# Reading a nanobody interface on a ferredoxin

The binder covers a face of β-strands on a ferredoxin from Alcaligenaceae, together with the helices and loops around it. On this surface, aromatic and aliphatic side chains lie among lysines and glutamates.

Target sequence: MYVVLTSKPGEYRTEPGVGVEMVAAYEYHFQGRFKAVFVIARIQEGSRVRIVEETPNGTVNDIPTRQMEKFATVEQAYEELAGLTHFGSIQAELRQCELDGHQAGAQTPAQQQS

Starting nanobody (VHH): EVQLVESGGGLVQPGGSLTLSCAASGFPDDIYNMAWYRQAPGKKRELVAGILIFAMRLYMDSVKGRFTISRDNAKNSVYLQMNSLRAEDTAVYYCARGKKGFPLWSGHVDSWGQGTLVTVSS

Folding the sequences together gives this model.
Amino acid sequence: MYVVLTSKPGEYRTEPGVGVEMVAAYEYHFQGRFKAVFVIARIQEGSRVRIVEETPNGTVNDIPTRQMEKFATVEQAYEELAGLTHFGSIQAELRQCELDGHQAGAQTPAQQQS
Amino acid sequence: EVQLVESGGGLVQPGGSLTLSCAASGFPDDIYNMAWYRQAPGKKRELVAGILIFAMRLYMDSVKGRFTISRDNAKNSVYLQMNSLRAEDTAVYYCARGKKGFPLWSGHVDSWGQGTLVTVSS
Repeated sequence: MYVVLTSKPGEYRTEPGVGVEMVAAYEYHFQGRFKAVFVIARIQEGSRVRIVEETPNGTVNDIPTRQMEKFATVEQAYEELAGLTHFGSIQAELRQCELDGHQAGAQTPAQQQS
Repeated sequence: EVQLVESGGGLVQPGGSLTLSCAASGFPDDIYNMAWYRQAPGKKRELVAGILIFAMRLYMDSVKGRFTISRDNAKNSVYLQMNSLRAEDTAVYYCARGKKGFPLWSGHVDSWGQGTLVTVSS
């Protein structure tokens, strides 16, 4: 089973938690502007993700994947994302990108020194 | 200021279906998270379903598999398809726009609709 993790640059990021393995990442560009990062991830039963607010007073939200829309295959998850490029005449595209460019240091307390 | 207008509520029998719609007025200056909340008599308002940007959809456990949230950006609208309705789904349903910088679970809502009543009864 697979899920889509959504991050909005400068606002929040969604990180894999226990039982979540990132498979592919995509930058979403809407009218030529970088708007979001989508990650397709494989999940196990009981898995969780974290949604980290990137504001100075932000919180971390730990979400069980049982509450998330799931896809049976990577291809089905990608088809969901590809549908976001069909806005009639509006320019929108997905650009596949490197997984390590979007994964926060899950083992490192990144905000410890802030 | 954005205004959110819900529609599609009504009386339905158990096992029935309804589609709720939420139209947002004004030109959006950004891409916002959107959600449906509900409030049953004597209970707190609770998150039912949310959509982060366009693709990350989530549901409370009691509606997962029965309800589907969707979004039509061309119409600036959000929908809640409600299937296999039960008496316990009776509530006022509210459309909500999440505050910029906050995911839906933080409880920070920028704008609420006025609500639409769904009654599930024989």

The structures, and whether each edit strengthens or weakens binding, are computed predictions that no measurement has confirmed. Residues are numbered sequentially along each chain, without an antibody scheme.

The binder's CDR1 loop lies by target K8 and K35. CDR2 reaches from the strands to target Q67, M68 and E69, and CDR3 covers target I51 and E53. Each trial edits the current lead, meaning the best design so far, and is compared with it.

## CDR2 and the strand face

Problem: F54I/G101H would impair recognition of the target. True?

Solution: True, recognition is predicted to suffer. In the starting design, F54 of CDR2 rests against target Y28 and L84, while the backbone of G101 in CDR3 hydrogen-bonds to target E11. The variant cannot be placed reliably on the target. Losing the aromatic ring or the flexible glycine could be responsible.

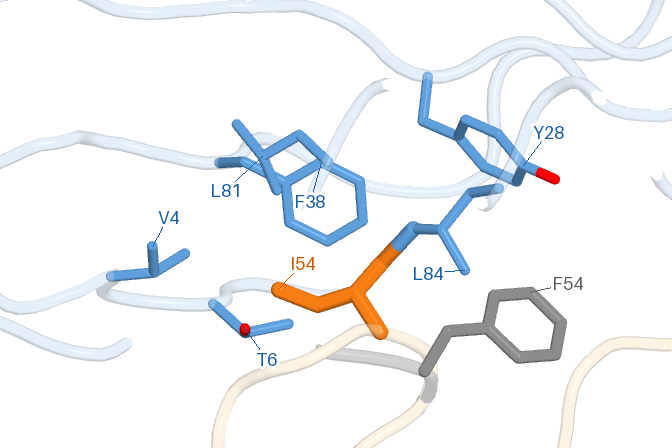
F54I among target V4, T6, Y28, F38, L81 and L84, with the old side chain gray, the new one orange and the target's residues blue. Throughout, dashed lines are the polar contacts of just the one model drawn; the text counts only contacts that most of the models share.

Problem: True or false: M56D would boost the binder's affinity for the target.

Solution: False; predicted affinity goes down. M56 in CDR2 lies against target T6 and M68. The aspartate variant yields no trustworthy structure, but a short, charged side chain probably cannot replace methionine's nonpolar contact, and it is costly to withdraw from water.

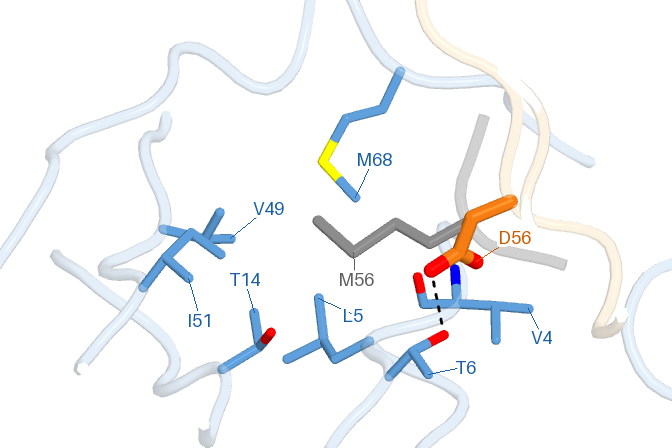
M56D with target V4, L5, T6, T14 and M68.

Problem: Does I53H/M56V hurt binding?

Solution: Yes, it is predicted to hurt. Within CDR2, I53 meets target T6 and K8, and M56 meets target T6 and M68. Where their replacements sit is uncertain. Histidine adds polarity and valine shortens the reach, so either could loosen the fit.

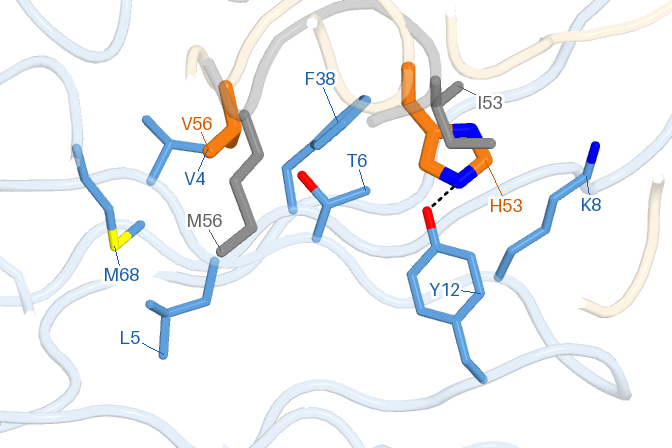
I53H/M56V with target T6, K8, Y12, F38 and M68.

Problem: If we introduce D30Q/A55I, should we expect the binder to improve?

Solution: Yes, improvement is expected, and this variant becomes the current lead. In CDR2, A55 reaches only target F38, whereas I55 also meets V4, E80 and L81, plausibly filling a largely hydrophobic space between strands and helix. In CDR1, D30 gives up salt bridges to target K8 and K35 but escapes the like charge of E11, and Q30 only grazes target F30 and I90. Binder K100 also gains contact with target E11. The added packing is an appealing explanation, though neither edit is tested alone.

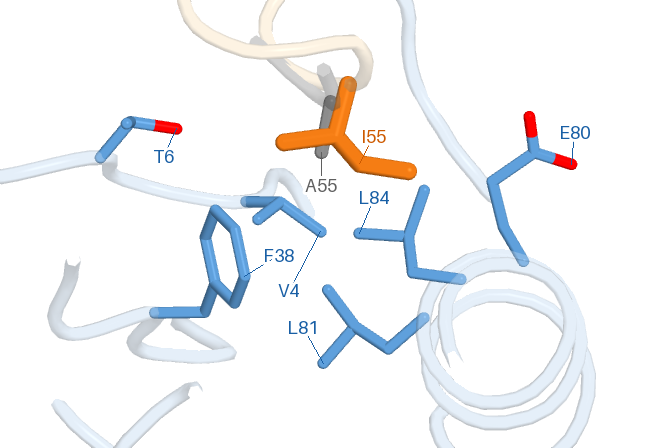
A55I with target V4, F38, E80, L81 and L84.

## CDR1 and the neighboring loops

Problem: Q30D/N33S would impair recognition of the target. True?

Solution: Not true; predicted recognition improves greatly, and both CDR1 edits are carried forward. The restored aspartate trades glutamine's glancing contacts for a salt bridge with target K35. N33 hydrogen-bonds to target Y12, which the smaller S33 only brushes. Elsewhere, binder P28, I31 and F54 gain packing against target I90, K8 and Y28 respectively, while some contacts disappear, including binder R57's salt bridge to target E69. The new charge pair and the resettled loops may both contribute.

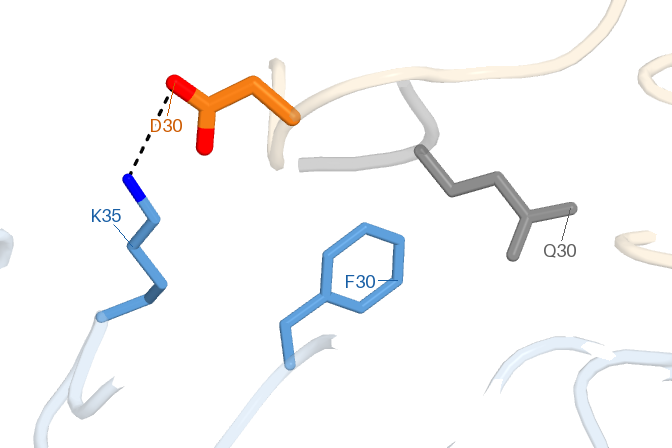
Q30D beside target F30 and K35, with the old binder laid onto the new pose.

Problem: True or false: L58W/G101I would boost affinity.

Solution: False; computed affinity falls sharply. L58 in CDR2 leans on target M68, and the backbone of binder G101 bonds to target E11. No dependable complex emerges for the variant. Both replacements add bulk, so crowding at either site is a reasonable guess.

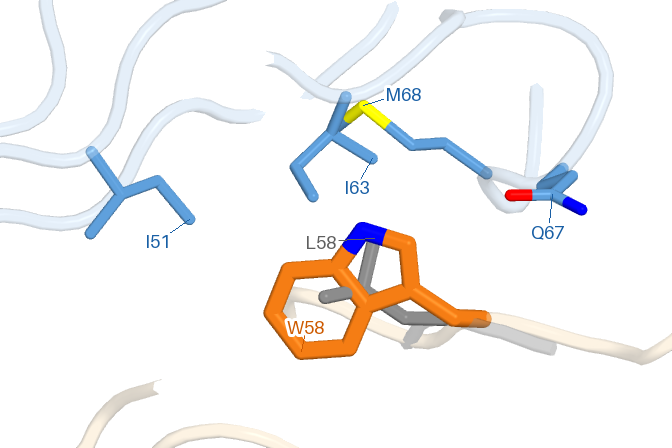
L58W with target I51, I63, Q67 and M68.

Problem: Does M56F/R57T hurt binding?

Solution: Yes, the predicted loss is large. Binder M56 nestles among target L5, T6, T14 and M68. Its neighbor R57 pairs backbone to backbone with target E69 and forms a salt bridge to E80. The new arrangement is unresolved, but a rigid ring may not fit where methionine bends, and threonine cannot supply arginine's charge.

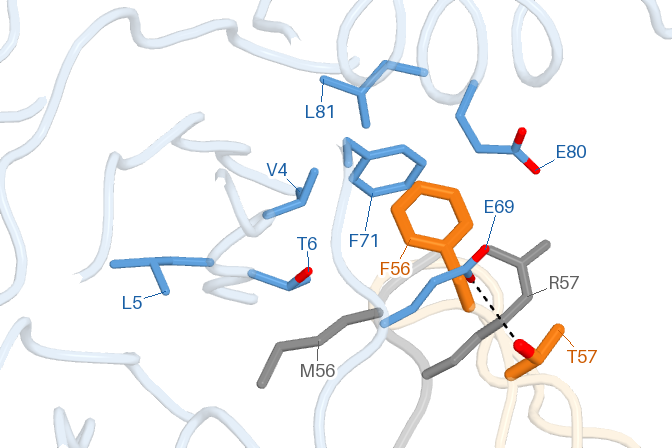
M56F/R57T with target L5, T6, E69 and E80.

Problem: If we introduce I31D/G101H, should we expect the binder to improve?

Solution: No, expect a steep decline. I31 in CDR1 sits among target K8, Y28, F30 and K35, where rings and the hydrocarbon stems of the lysines suit a nonpolar residue. Aspartate may fit poorly despite the positive charges nearby. Histidine might also disturb binder G101's backbone bond to target E11. Without a reliable model of the variant, both ideas remain conjecture.

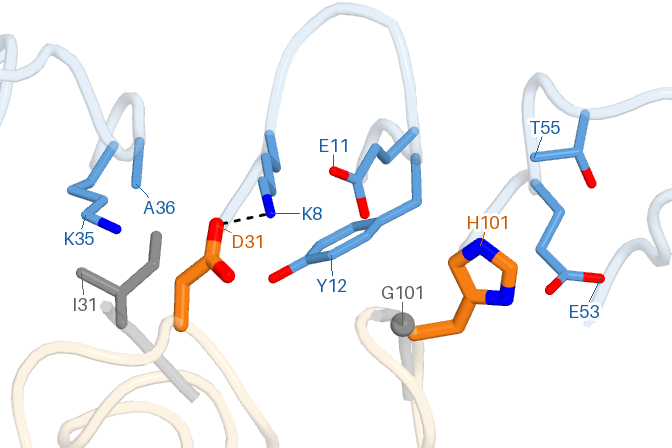
I31D/G101H with target K8, E11, Y12 and K35.

Problem: D30S would impair recognition of the target. True?

Solution: True, modelled recognition is severely impaired. Binder D30's salt bridge to target K35 vanishes, and serine only skims target F30 and K35. Farther away, binder W105 gains a hydrogen bond to target N61, and binder Y59 loses its bond to target E69. Because the edit stands alone, it suggests that the negative charge here matters considerably in the current lead.

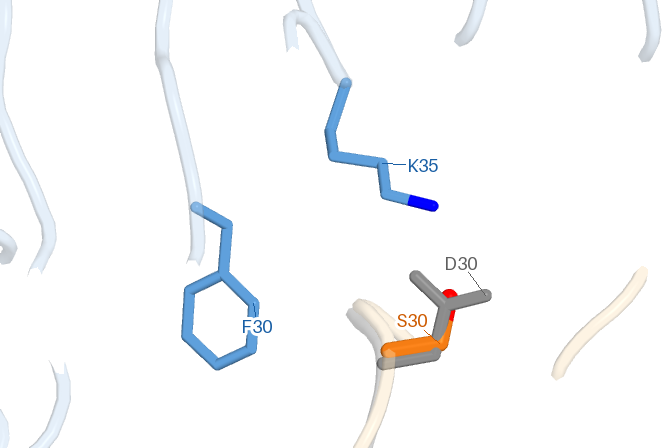
D30S beside target F30 and K35.

## Around target Y12

Problem: True or false: I53F/K100H would boost affinity.

Solution: False; affinity is predicted to drop. Binder I53 touches target T6, K8, Y12, A36 and F38. Phenylalanine, though larger, loses A36 and F38, and the adjacent binder residues L52 and F54 lose packing too. In CDR3, H100 keeps lysine's contact with target E11 and adds a hydrogen bond, while binder D30 gains a salt bridge to target K8. The disturbed CDR2 fit seems to outweigh these gains.

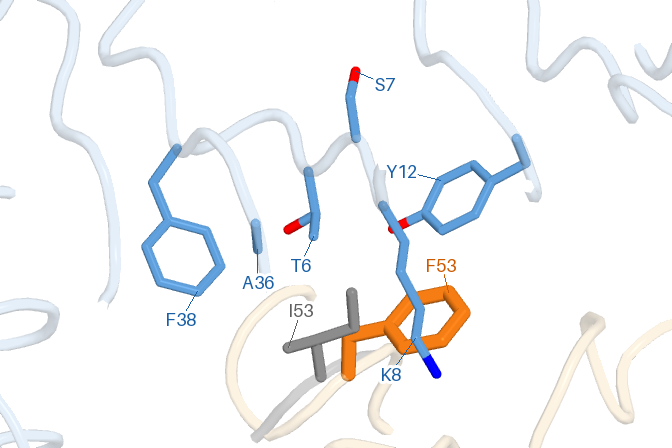
I53F with target T6, K8, Y12, A36 and F38.

Problem: Does F102M hurt binding?

Solution: No, it is predicted to help, and the edit joins the current lead. F102 in CDR3 rests only on target I51, whereas methionine reaches Y12, I51 and E53. Its flexible chain probably follows this uneven strand surface better than a flat ring. The gain comes even though binder L52 loses contact with target Y12, and binder W105 with target E53.

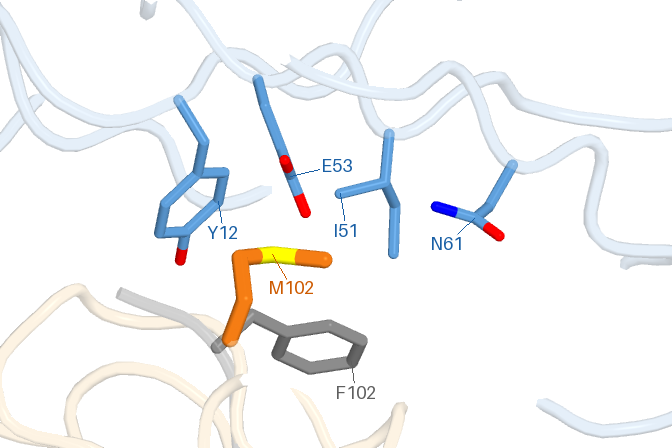
F102M with target Y12, I51, E53 and N61.

## Along target N61 to E69

Problem: If we introduce R57H, should we expect the binder to improve?

Solution: No, expect a decline. Histidine preserves this CDR2 position's backbone pairing and packing with target E69, and even adds a hydrogen bond to it. However, the salt bridge to target E80 goes, as does binder Y59's bond to target E69. Arginine's length and positive charge appear to be worth more than the new bond.

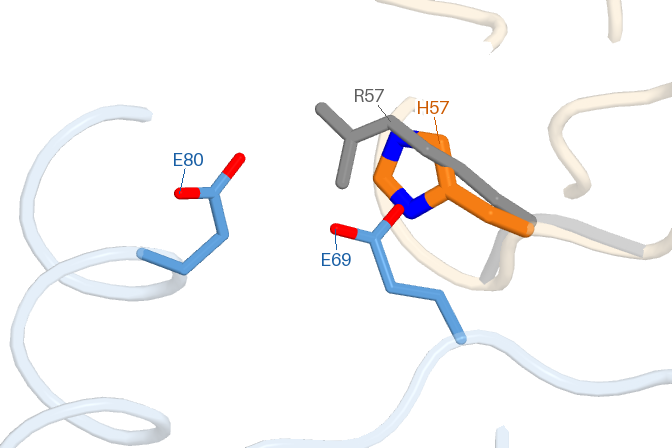
R57H beside target E69 and E80.

Problem: D29W/L58N would impair recognition of the target. True?

Solution: True, predicted recognition is much poorer. D29 in CDR1 lies at the fringe, just reaching target F30, Q31 and R33, while binder L58 covers target M68. The variant's placement is too uncertain to read. Polar asparagine may be a poor partner for methionine, but the bulky tryptophan could share the blame.

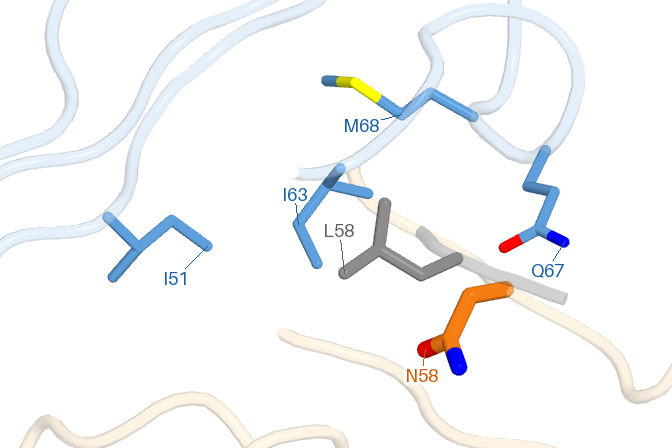
L58N with target I51, I63, Q67 and M68.

Problem: True or false: W105L would boost affinity.

Solution: False; computed affinity stays about level, and the current lead keeps W105. This CDR3 tryptophan spreads over target I51, N61 and I63, whereas leucine makes only faint contact with N61. Binder P103 gains packing against target Y12 and I51, which may compensate. A broad contact is not necessarily an essential one.

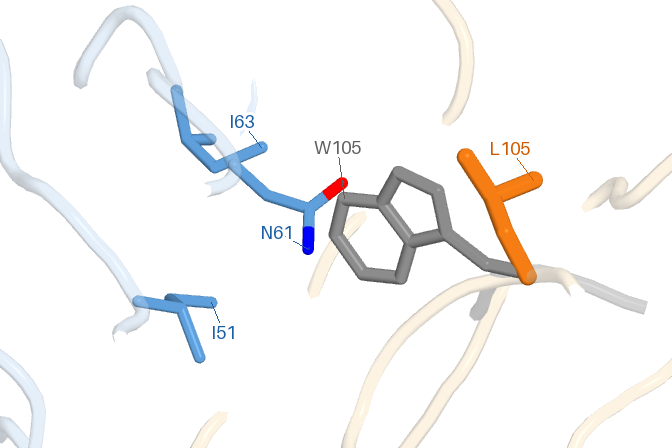
W105L with target I51, N61 and I63.

Problem: Does M56V/W105P hurt binding?

Solution: Yes, modelled binding is far weaker. No credible bound structure is available, but valine may be too short to fill binder M56's place among target L5, T6, T14 and M68. Proline removes the ring lying over target I51, N61 and I63, and it also constrains the CDR3 backbone in a way that the tolerated leucine does not.

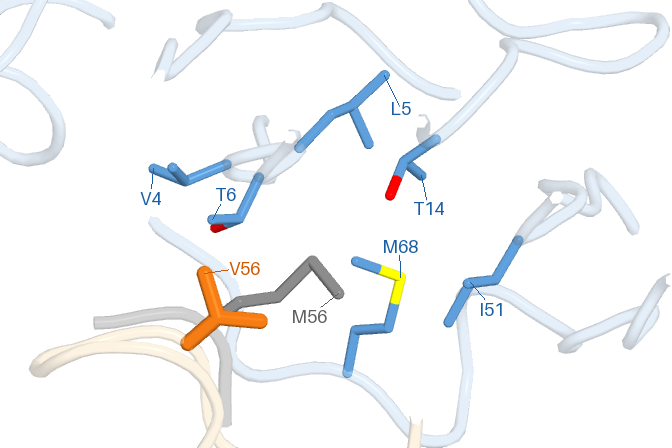
M56V with target L5, T6, T14 and M68.

## The target's aromatic patch and its rim

Problem: If we introduce I31F/I53G, should we expect the binder to improve?

Solution: No, expect a large decline. Binder F31 keeps isoleucine's contacts with target K8, Y28 and K35 and exchanges F30 for F38. Binder G53, lacking a side chain, scarcely reaches target T6, Y12 and F38. CDR3 also loses contacts with target Y12 and E53. A hollow left at position 53 is a plausible cause, although the edits are not separated.

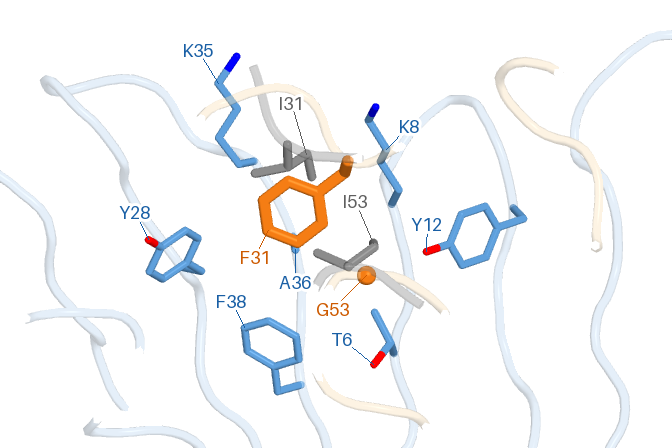
I31F/I53G with target T6, K8, Y12, Y28, K35 and F38.

Problem: P28L/R57Q would impair recognition of the target. True?

Solution: True, and the predicted impairment is large. In CDR1, L28 extends proline's contact with target I90 to F30 and F87. In CDR2, Q57 keeps the backbone pairing with target E69 but loses the salt bridge to E80, and binder Y59 again loses its bond to target E69. This echoes R57H, though giving up proline's rigidity may add to the cost.

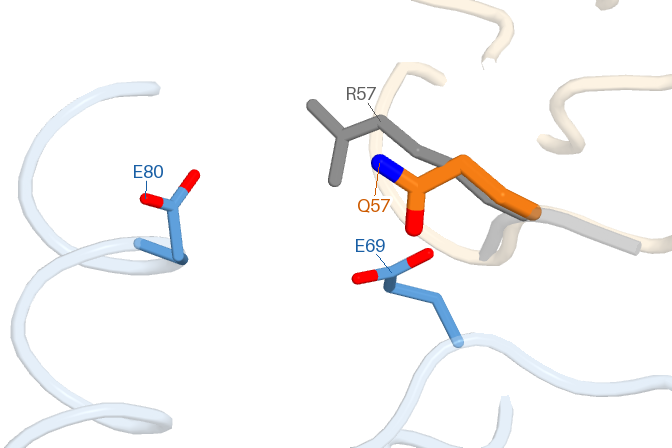
R57Q beside target E69 and E80.

Problem: True or false: D29E/D30T would boost affinity.

Solution: False; predicted affinity drops steeply. Neither new CDR1 residue holds a lasting contact, so D29's light touch on the target and D30's salt bridge to target K35 are both gone. Binder I31 also slips off target K8. As with D30S, the missing charge pair is the likely problem, and a glutamate next door does not replace it.

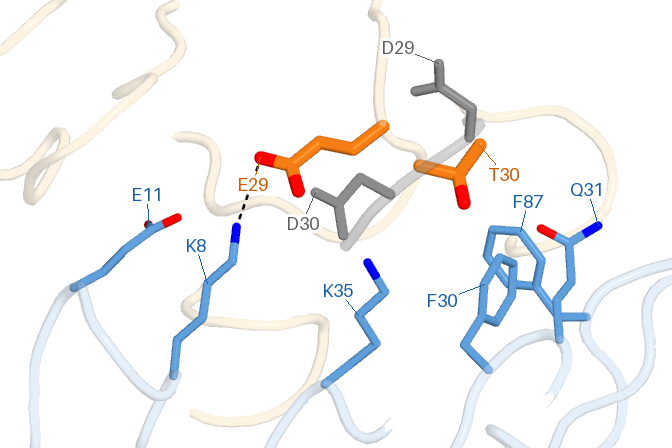
D29E/D30T with target K8, F30, Q31 and K35.

## The whole interface

The best design overall is the one produced by the F102M trial. It carries N33S/A55I/F102M, with position 30 back at its original aspartate, and is predicted to bind far better than the start, through a confidently modelled interface.

Final sequence: EVQLVESGGGLVQPGGSLTLSCAASGFPDDIYSMAWYRQAPGKKRELVAGILIFIMRLYMDSVKGRFTISRDNAKNSVYLQMNSLRAEDTAVYYCARGKKGMPLWSGHVDSWGQGTLVTVSS

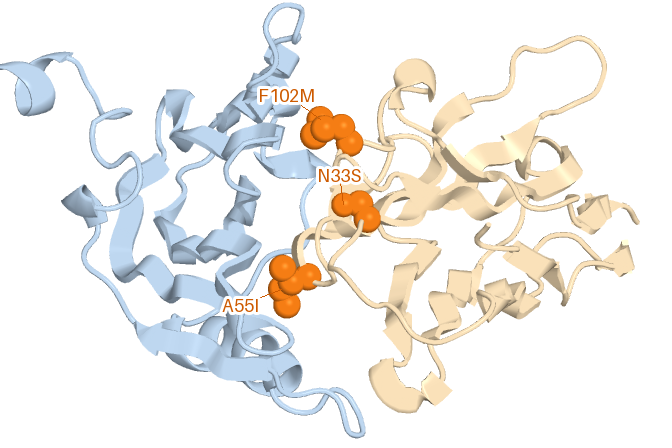
The whole final complex, with the target pale blue, the binder pale orange and the side chains that differ from the start as orange spheres.

The predictions favor a closely fitted hydrophobic CDR2. Binder I53 lies on the strands, F54 against target Y28 and L84, I55 between target F38 and the helix bearing L81, and M56 and L58 against target M68. Binder I31 extends this nonpolar surface, and flexible methionine is preferred to phenylalanine at 102. Of these positions, only 56 and 102 are tested singly. The small serine at 33 likewise arrives with another edit.

They also favor charge pairs flanking that core: aspartate at binder position 30 for target K35, and arginine at 57 for target E80, beside the backbone pairing of binder R57 and Y59 with target E69 and Q67. Binder position 105 accepts either tryptophan or leucine.

What the predictions discourage is removing those charge pairs from the final design, putting aspartate at 56 and, on the less direct evidence of paired edits, changing the size or polarity of I53 and L58 or replacing G101 with a bulky residue.